# Fitting a minibinder to a cyanobacterial ferritin-like protein

A greasy patch bordered by charged residues asks two things of a binder: cover the hydrocarbon, and leave the neighbouring charges with either water or a partner. That is the problem posed by this site on a ferritin-like domain-containing protein from an unclassified Synechococcus. The structures here are computer models, so every effect on binding is a prediction rather than a measurement.

Target sequence: MGSVHPRVLAALGRALSLELTSVQQYITHACLADLWQLNEPAALFRSEAGAEMQHSERIIQCMLSLGVAPASSQLRPVSSAEDLEGLLLADIQLENDLIFHYTESMRFCLLISDHLHVNFFKSLLEEEQQHAADLVKWLKVLQES

Starting minibinder, 72 residues: DEDKEAFRRVLKRFLRQNPGKFDSLMDMKEALADYLFDNPDDDEEVKDFYDGIEDDIEFIPEMIEREFERRQ

The predicted pose of the binder on its target:
């Protein structure tokens, strides 16, 4: 068993914290959309929460495969807003934070020749890039209506 | 290939600031990562090369390994 670099382990732990925060944020936004009687936005936010929960599971599986239990995750404060446009802006920022973290994690793995985890972080990066693009498209449609 | 030359320049700057030997290749890679974190201008110089990672994923670790071997 080759040892994994401690900074890769730290990157996995940070990723888990960000993903669990994103789950909580998307659920919060879905519930706000319910209160505002916006059924389609609520369903879309719940779908995003489900996707981020699946990311959390992949990160935990990766950590367990390395022989480490996930540490206690510290959730970050979720972002909220008073209308749908504000919720989307907060969610786009969250996706950009995830994109930044996965990009930096992937780059570090490349420098140390940890190609397994290059591919791991790249896969998550590509999915979050798509999530961000979808949110930006949704925001643009909302702003034009 | 300008992106590879940019990385070579940054790597050479790093090595000039770290003139001693590294105990292992991994130690040199860790030090380079710390250097890029601490020197954002150099990190920005190579940023476009990192973003094109699919085109030449092995170039960066191969270049680092070659320089490690030269310092042995």
């Amino acid at each position: 068993m080759g040892s994994v670099h401690p900074r890769v382990l730290a990157a996995l732990g940070r990723a888990l914290s960000l993903e669990l925060t994103s789950v909580q944020q998307y659920i919060t936004h879905a519930c706000l959309a319910d209160l505002w009687q916006l059924n389609e936005p609520a369903a879309l936010f719940r779908s995003e929460a489900g996707a981020e929960m699946q990311h959390s599971e992949r990160i935990i599986q990766c950590m367990l495969s390395l022989g480490v239990a996930p540490a206690s995750s510290q959730l970050r404060p979720v972002s909220s807003a008073e209308d749908l446009e504000g919720l989307l802006l907060a969610d786009i920022q969250l996706e950009n934070d995830l994109i930044f973290h996965y990009t930096e994690s992937m780059r570090f793995c490349l420098l140390i020749s940890d190609h397994l985890h290059v591919n791991f972080f790249k896969s998550l990066l590509e999915e979050e890039q798509q999530h961000a693009a979808d949110l930006v498209k949704w925001l643009k449609v909302l702003q034009e209506s | 290939d300008e992106d590879k030359e940019a990385f070579r320049r940054v790597l050479k700057r790093f090595l000039r600031q770290n003139p001693g030997k590294f105990d292992s290749l991994m130690d040199m890679k860790e030090a380079l990562a710390d250097y890029l974190f601490d020197n954002p201008d150099d990190d920005e110089e190579v940023k476009d090369f990192y973003d094109g990672i699919e085109d030449d994923i092995e170039f960066i670790p191969e270049m680092i390994e070659r320089e490690f071997e030269r310092r042995q």

The target's patch includes Phe108, Leu110, Leu111 and Ile112, with Arg7 and Arg107 at its edges. Every substitution is in the binder, and each mutant is compared with the parent sequence, meaning the best design so far.

## Helix 2 and the hydrophobic patch

Lys29 to Asp is predicted to be damaging. The lysine lies against the target's Leu111 and Ile112 and hydrogen-bonds to Ser113, whereas the mutant cannot be placed reliably. Aspartate probably lacks the reach and the hydrocarbon stem for that job.

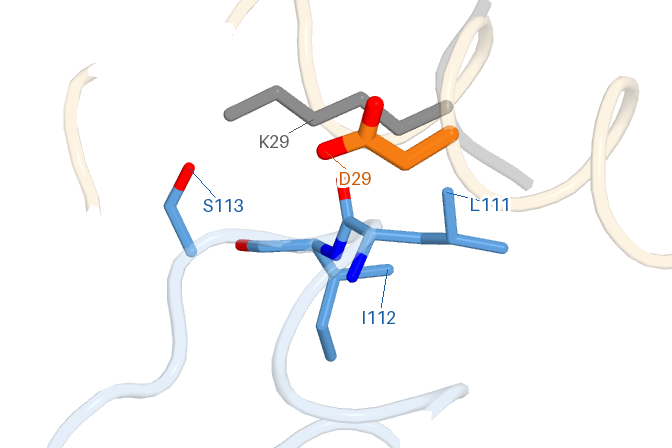
Lys29 to Asp, overlaid on the parent's pose near Leu111, Ile112 and Ser113, with the old side chain gray, the new one orange and target residues blue. These views use one predicted model apiece and draw its polar contacts as dashes; the text counts only contacts that most of the models share.

Ala33 to Arg gives a predicted loss. Alanine's methyl group rests on the target's Phe108, and with arginine the binding mode becomes uncertain, which suggests there is little room here.

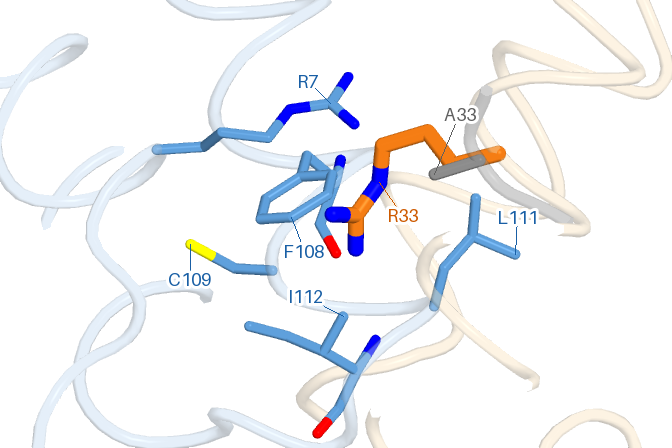
Ala33 to Arg, overlaid on the parent's pose near the target's Arg7, Phe108, Leu111 and Ile112.

With Lys29 to Met, Ala33 to Leu and Ile64 to Met together, the modelled interaction gets weaker. No dependable complex emerges. Methionine gives up the lysine's hydrogen bond and leucine may crowd the target's Phe108, while Ile64 only grazes Leu111 in the parent. Their effects cannot be separated.

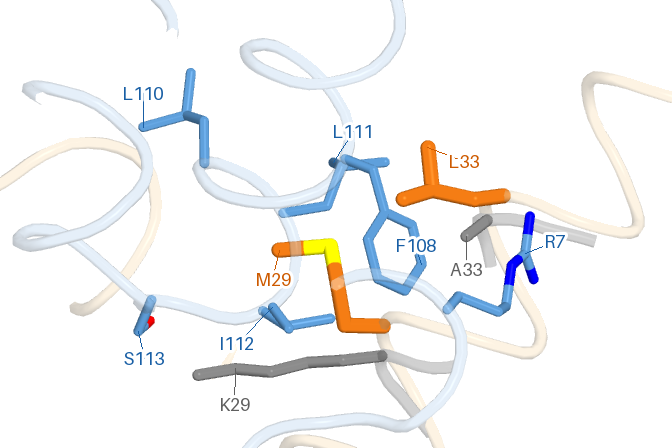
Ala33 to Leu and Lys29 to Met, overlaid on the parent's pose near the target's Phe108, Leu111 and Ile112.

## The charged rim

Glu54 to Met brings a predicted loss. This loop glutamate forms a salt bridge with the target's Lys122, although it also sits near the like-charged Glu126. Methionine removes both attraction and repulsion, and the mutant finds no clear placement, so the attraction may matter more.

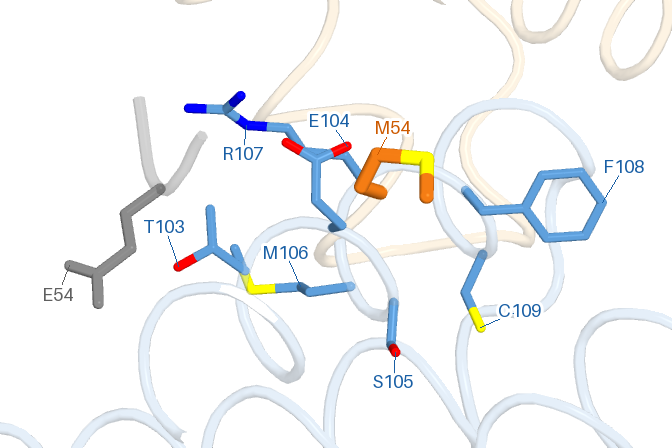
Glu54 to Met, overlaid on the parent's pose beside target residues Thr103 to Cys109.

Asp34 to Leu is predicted to be damaging. Leucine cannot replace the aspartate's salt bridge to the target's Arg7, a plausible reason why the complex becomes ill defined.

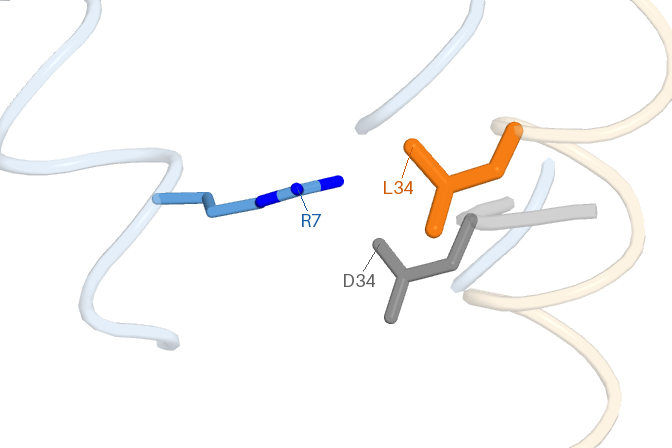
Asp34 to Leu beside the target's Arg7.

Combining Ala33 to Glu, Asp34 to Tyr and Tyr50 to Trp makes the modelled interaction weaker. The mutant, whose position is uncertain, puts a charge where alanine meets the target's Phe108 and removes the acid facing Arg7. It also enlarges the helix 3 ring that covers Arg107, Leu110 and Leu111. Any of these could be responsible.

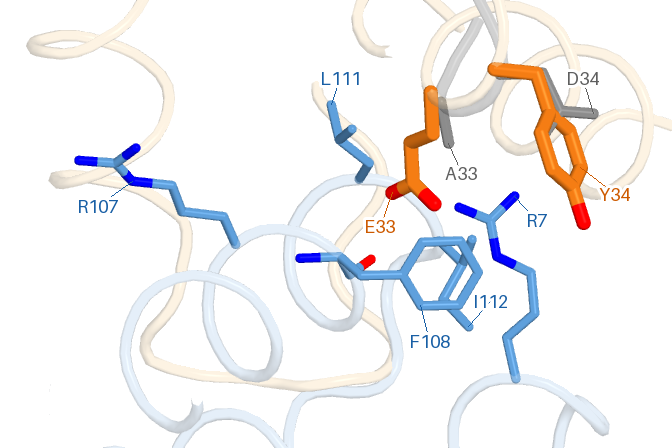
Ala33 to Glu and Asp34 to Tyr, overlaid on the parent's pose near the target's Arg7 and Phe108.

Asp34 to Glu, Leu36 to Lys and Glu54 to Asp add up to a predicted loss, with no trustworthy binding mode. Both acids keep their charge but change length, which could misalign their salt bridges to the target's Arg7 and Lys122. The new lysine may also be unwelcome at the fringe of Leu111.

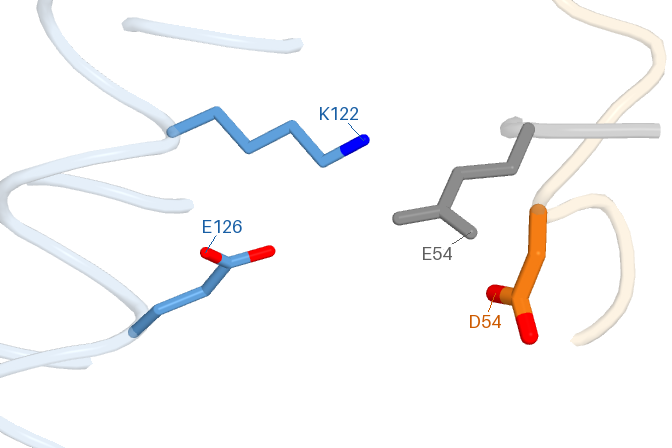
Glu54 to Asp, overlaid on the parent's pose near the target's Lys122 and Glu126.

## Helix 3 and the following loop

Lys47 to Ala is predicted to be tolerated, with essentially no change. It removes a positive charge lying against the target's Arg107, which alanine only brushes. That relief may be offset elsewhere: binder Lys29 loses its hydrogen bond to Ser113, Tyr50 leaves Leu111, and Asp51 loses its salt bridge to Arg107. The parent sequence stays as it is.

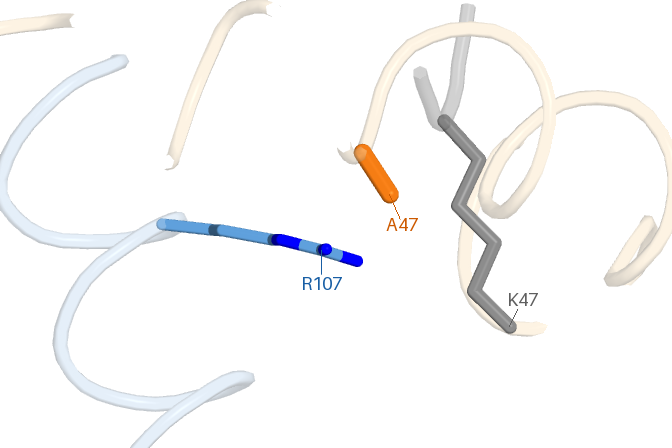
Lys47 to Ala beside the target's Arg107.

Tyr50 to Met, Ile53 to Val and Glu58 to Asp together produce a large predicted gain. The new side chains themselves touch little. Tyrosine's broad contact with the target's Arg107, Leu110 and Leu111 shrinks to a light touch on Arg107. Val53 skims Arg107 instead of Leu110, and position 58, on helix 4, trades a hydrogen bond to His115 for slight contact with Leu110.

The binder as a whole shifts, however. Its Phe37 now meets the target's Glu104 and Phe108, and its Ala33 reaches Leu111. This packing seems to outweigh the losses, which include the bonds from binder Glu30 to His5 and Asp34 to Arg7. No single substitution can take the credit, and all three enter the parent sequence.

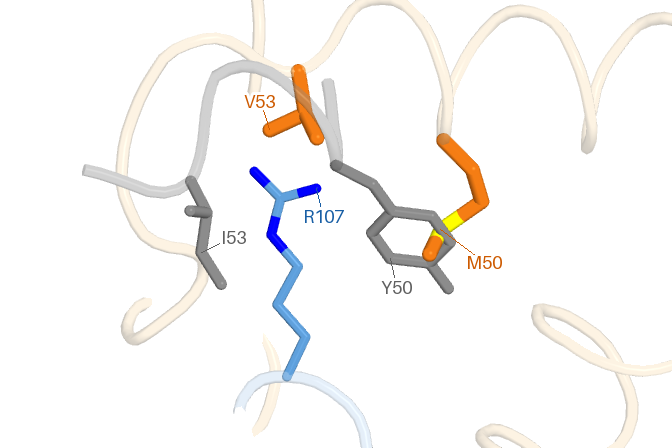
Tyr50 to Met and Ile53 to Val near the target's Arg107, with the old binder overlaid on the new pose.

## Contacts along the target's helix

Ala33 to Glu, this time alone, causes a large predicted loss. Alanine now nestles against the target's Phe108 and Leu111, and glutamate leaves the model without a convincing complex. Burying a charge is costly, but since every larger residue tried here accompanies a loss, size probably matters too.

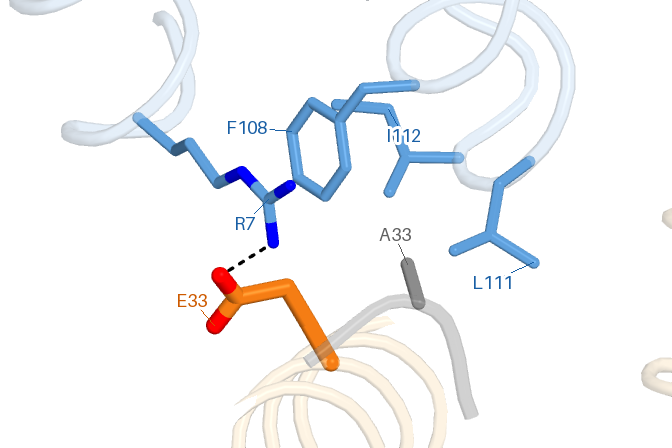
Ala33 to Glu near the target's Arg7, Phe108, Leu111 and Ile112.

Val53 to Tyr weakens the modelled interaction. Tyrosine engages the target's Arg107 more fully than valine does, adding packing and a backbone hydrogen bond, and other contacts appear nearby. Yet binder Ile57 comes away from Arg107 and Leu111, which may cost more than the ring supplies.

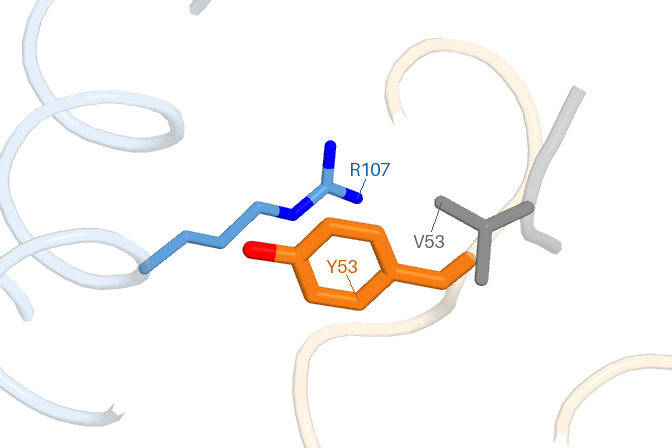
Val53 to Tyr beside the target's Arg107.

Met26 to Asn is predicted to be advantageous. On helix 2, methionine only grazes the target's Ile112, and asparagine makes no lasting contact, so the benefit looks indirect. Binder Asp34 regains its salt bridge to Arg7, Glu54 makes a backbone hydrogen bond with Arg107, and Ile57 settles against Leu110. Asn26 is carried forward.

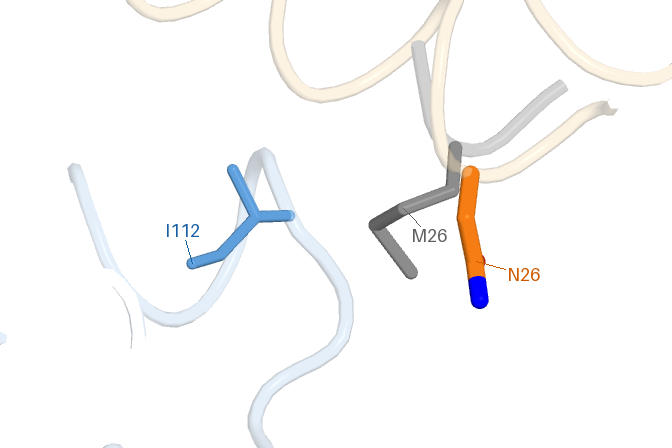
Met26 to Asn near the target's Ile112.

## Helix 2 and its neighbours

Lys29 to Ala, Phe37 to His and Asp38 to Glu together make the modelled interaction much weaker. Ala29 touches the target's Ile112 but cannot hydrogen-bond to Ser113. Phenylalanine's contacts with Glu104, Arg107, Phe108 and Leu111 vanish with the more polar histidine, and Glu38 fails to keep the aspartate's salt bridge to Arg7. The binder moves, bringing its Asp43 near the like-charged Glu104. The blame cannot be assigned to one change.

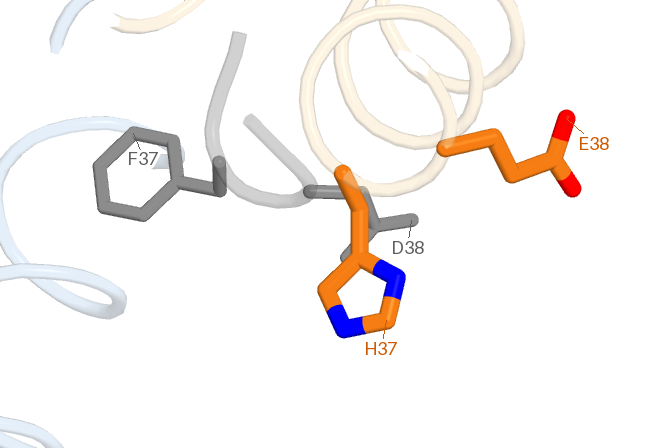
Phe37 to His and Asp38 to Glu, with the old binder overlaid on the new pose and no target residue close enough to draw.

For Phe37 to Val alone, the result is a large predicted loss. Valine merely brushes the target's Glu104, and the binder slides, parting its Ala33 from Leu111 and its Asp38 from Arg7. A new salt bridge between binder Asp43 and Arg107 does not compensate. Being hydrophobic is apparently not enough without the ring's reach and breadth.

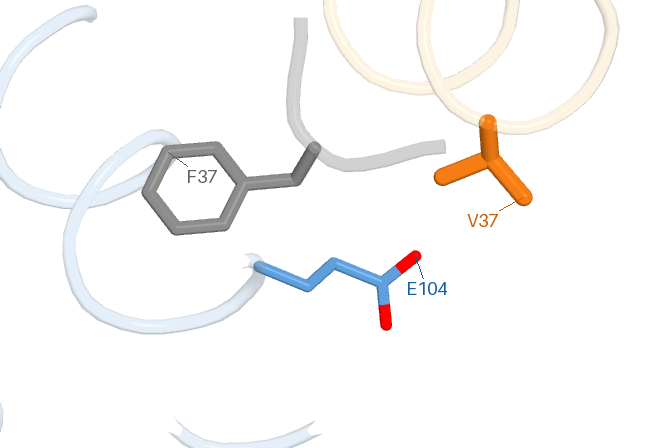
Phe37 to Val near the target's Glu104, with the old binder overlaid on the new pose.

The combination of Glu30 to Thr, Met50 to Leu and Glu54 to Asp is predicted to be very damaging. In the parent, Glu30 lies against the target's His5 and Ile112, Met50 skims Arg107, and Glu54 has a backbone hydrogen bond with Arg107. The mutant has no reliable placement. Threonine may be too short for its role, but that substitution is not tested alone.

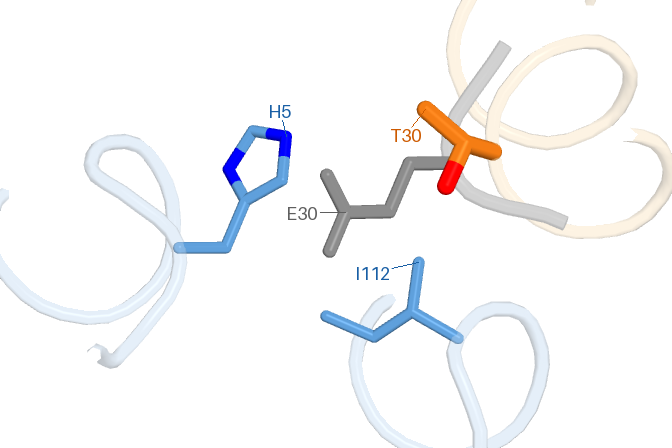
Glu30 to Thr near the target's His5 and Ile112.

Pro40 to Lys yields a predicted gain. Proline has no persistent target contact, whereas lysine reaches Glu104 and forms a salt bridge. This charge pairing likely explains the improvement, even though binder Phe37 loses touch with Arg107. Lys40 joins the parent sequence.

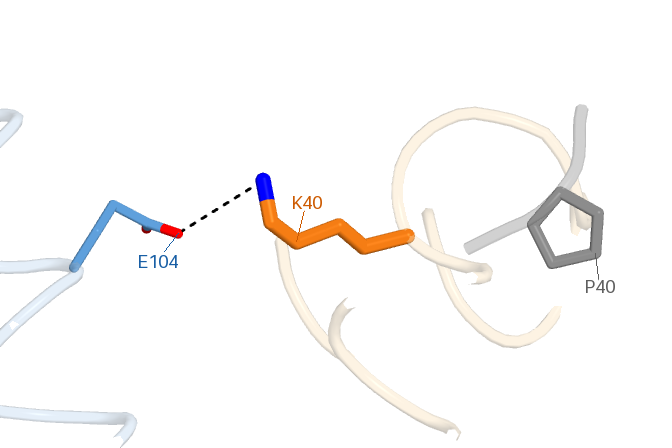
Pro40 to Lys beside the target's Glu104, with the old binder overlaid on the new pose.

With Arg13 to Lys, Phe37 to Val and Glu65 to Lys, the modelled interaction gets far weaker. Positions 13 and 65 stay clear of the target before and after. Valine keeps contact with the target's Arg7 and Phe108 but gives up Glu104 and Leu111, and binder Ala33 also leaves Leu111. Given its effect alone, Val37 is the likeliest cause.

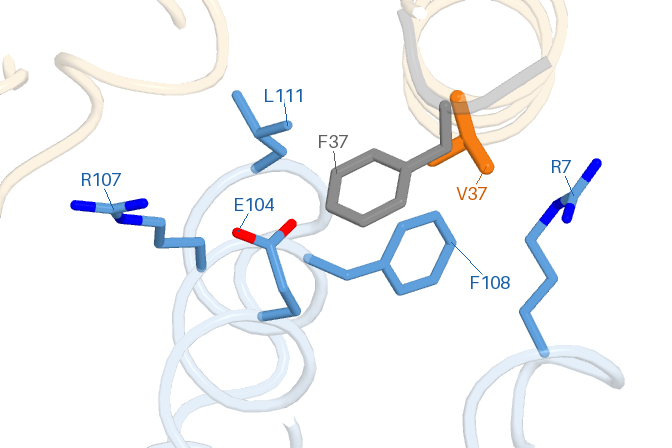
Phe37 to Val among the target's Arg7, Glu104, Arg107, Phe108 and Leu111.

## The assembled interface

The best design carries Met26 to Asn, Pro40 to Lys, Tyr50 to Met, Ile53 to Val and Glu58 to Asp. Its interface is modelled with confidence, and its predicted binding is far better than at the start.

Final sequence: DEDKEAFRRVLKRFLRQNPGKFDSLNDMKEALADYLFDNKDDDEEVKDFMDGVEDDIDFIPEMIEREFERRQ

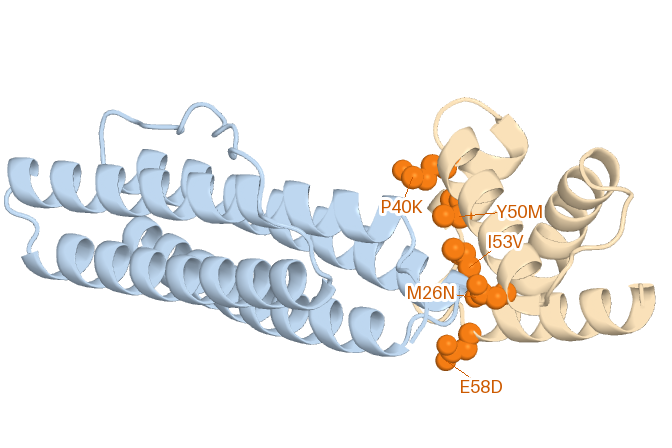
The whole final complex, with the target pale blue, the binder pale orange and side chains that differ from the start as orange spheres.

## What this target wants

The predictions favor a hydrophobic centre on the binder, with a large aromatic ring at 37 and a small alanine at 33, both against the target's Phe108 and Leu111. Binder Ile57, Ile60 and Pro61 complete the cover over Leu111, while the long stems of Lys29 and Glu30 lie along Ile112.

Around that centre, the models favor complementary charges: binder Asp34 and Asp38 for the target's Arg7, Asp55 for Arg107, and Lys40 for Glu104. Binder positions 50, 53 and 54 hold Arg107 through backbone hydrogen bonds, and Lys29 bonds to Ser113.

The changes to avoid, by these predictions, are bulk or charge at binder position 33, a smaller residue at 37, a large ring at 53, and acid in place of Lys29. Removing the acid at 34 or 54 is also disfavored, though each is isolated only in the starting design.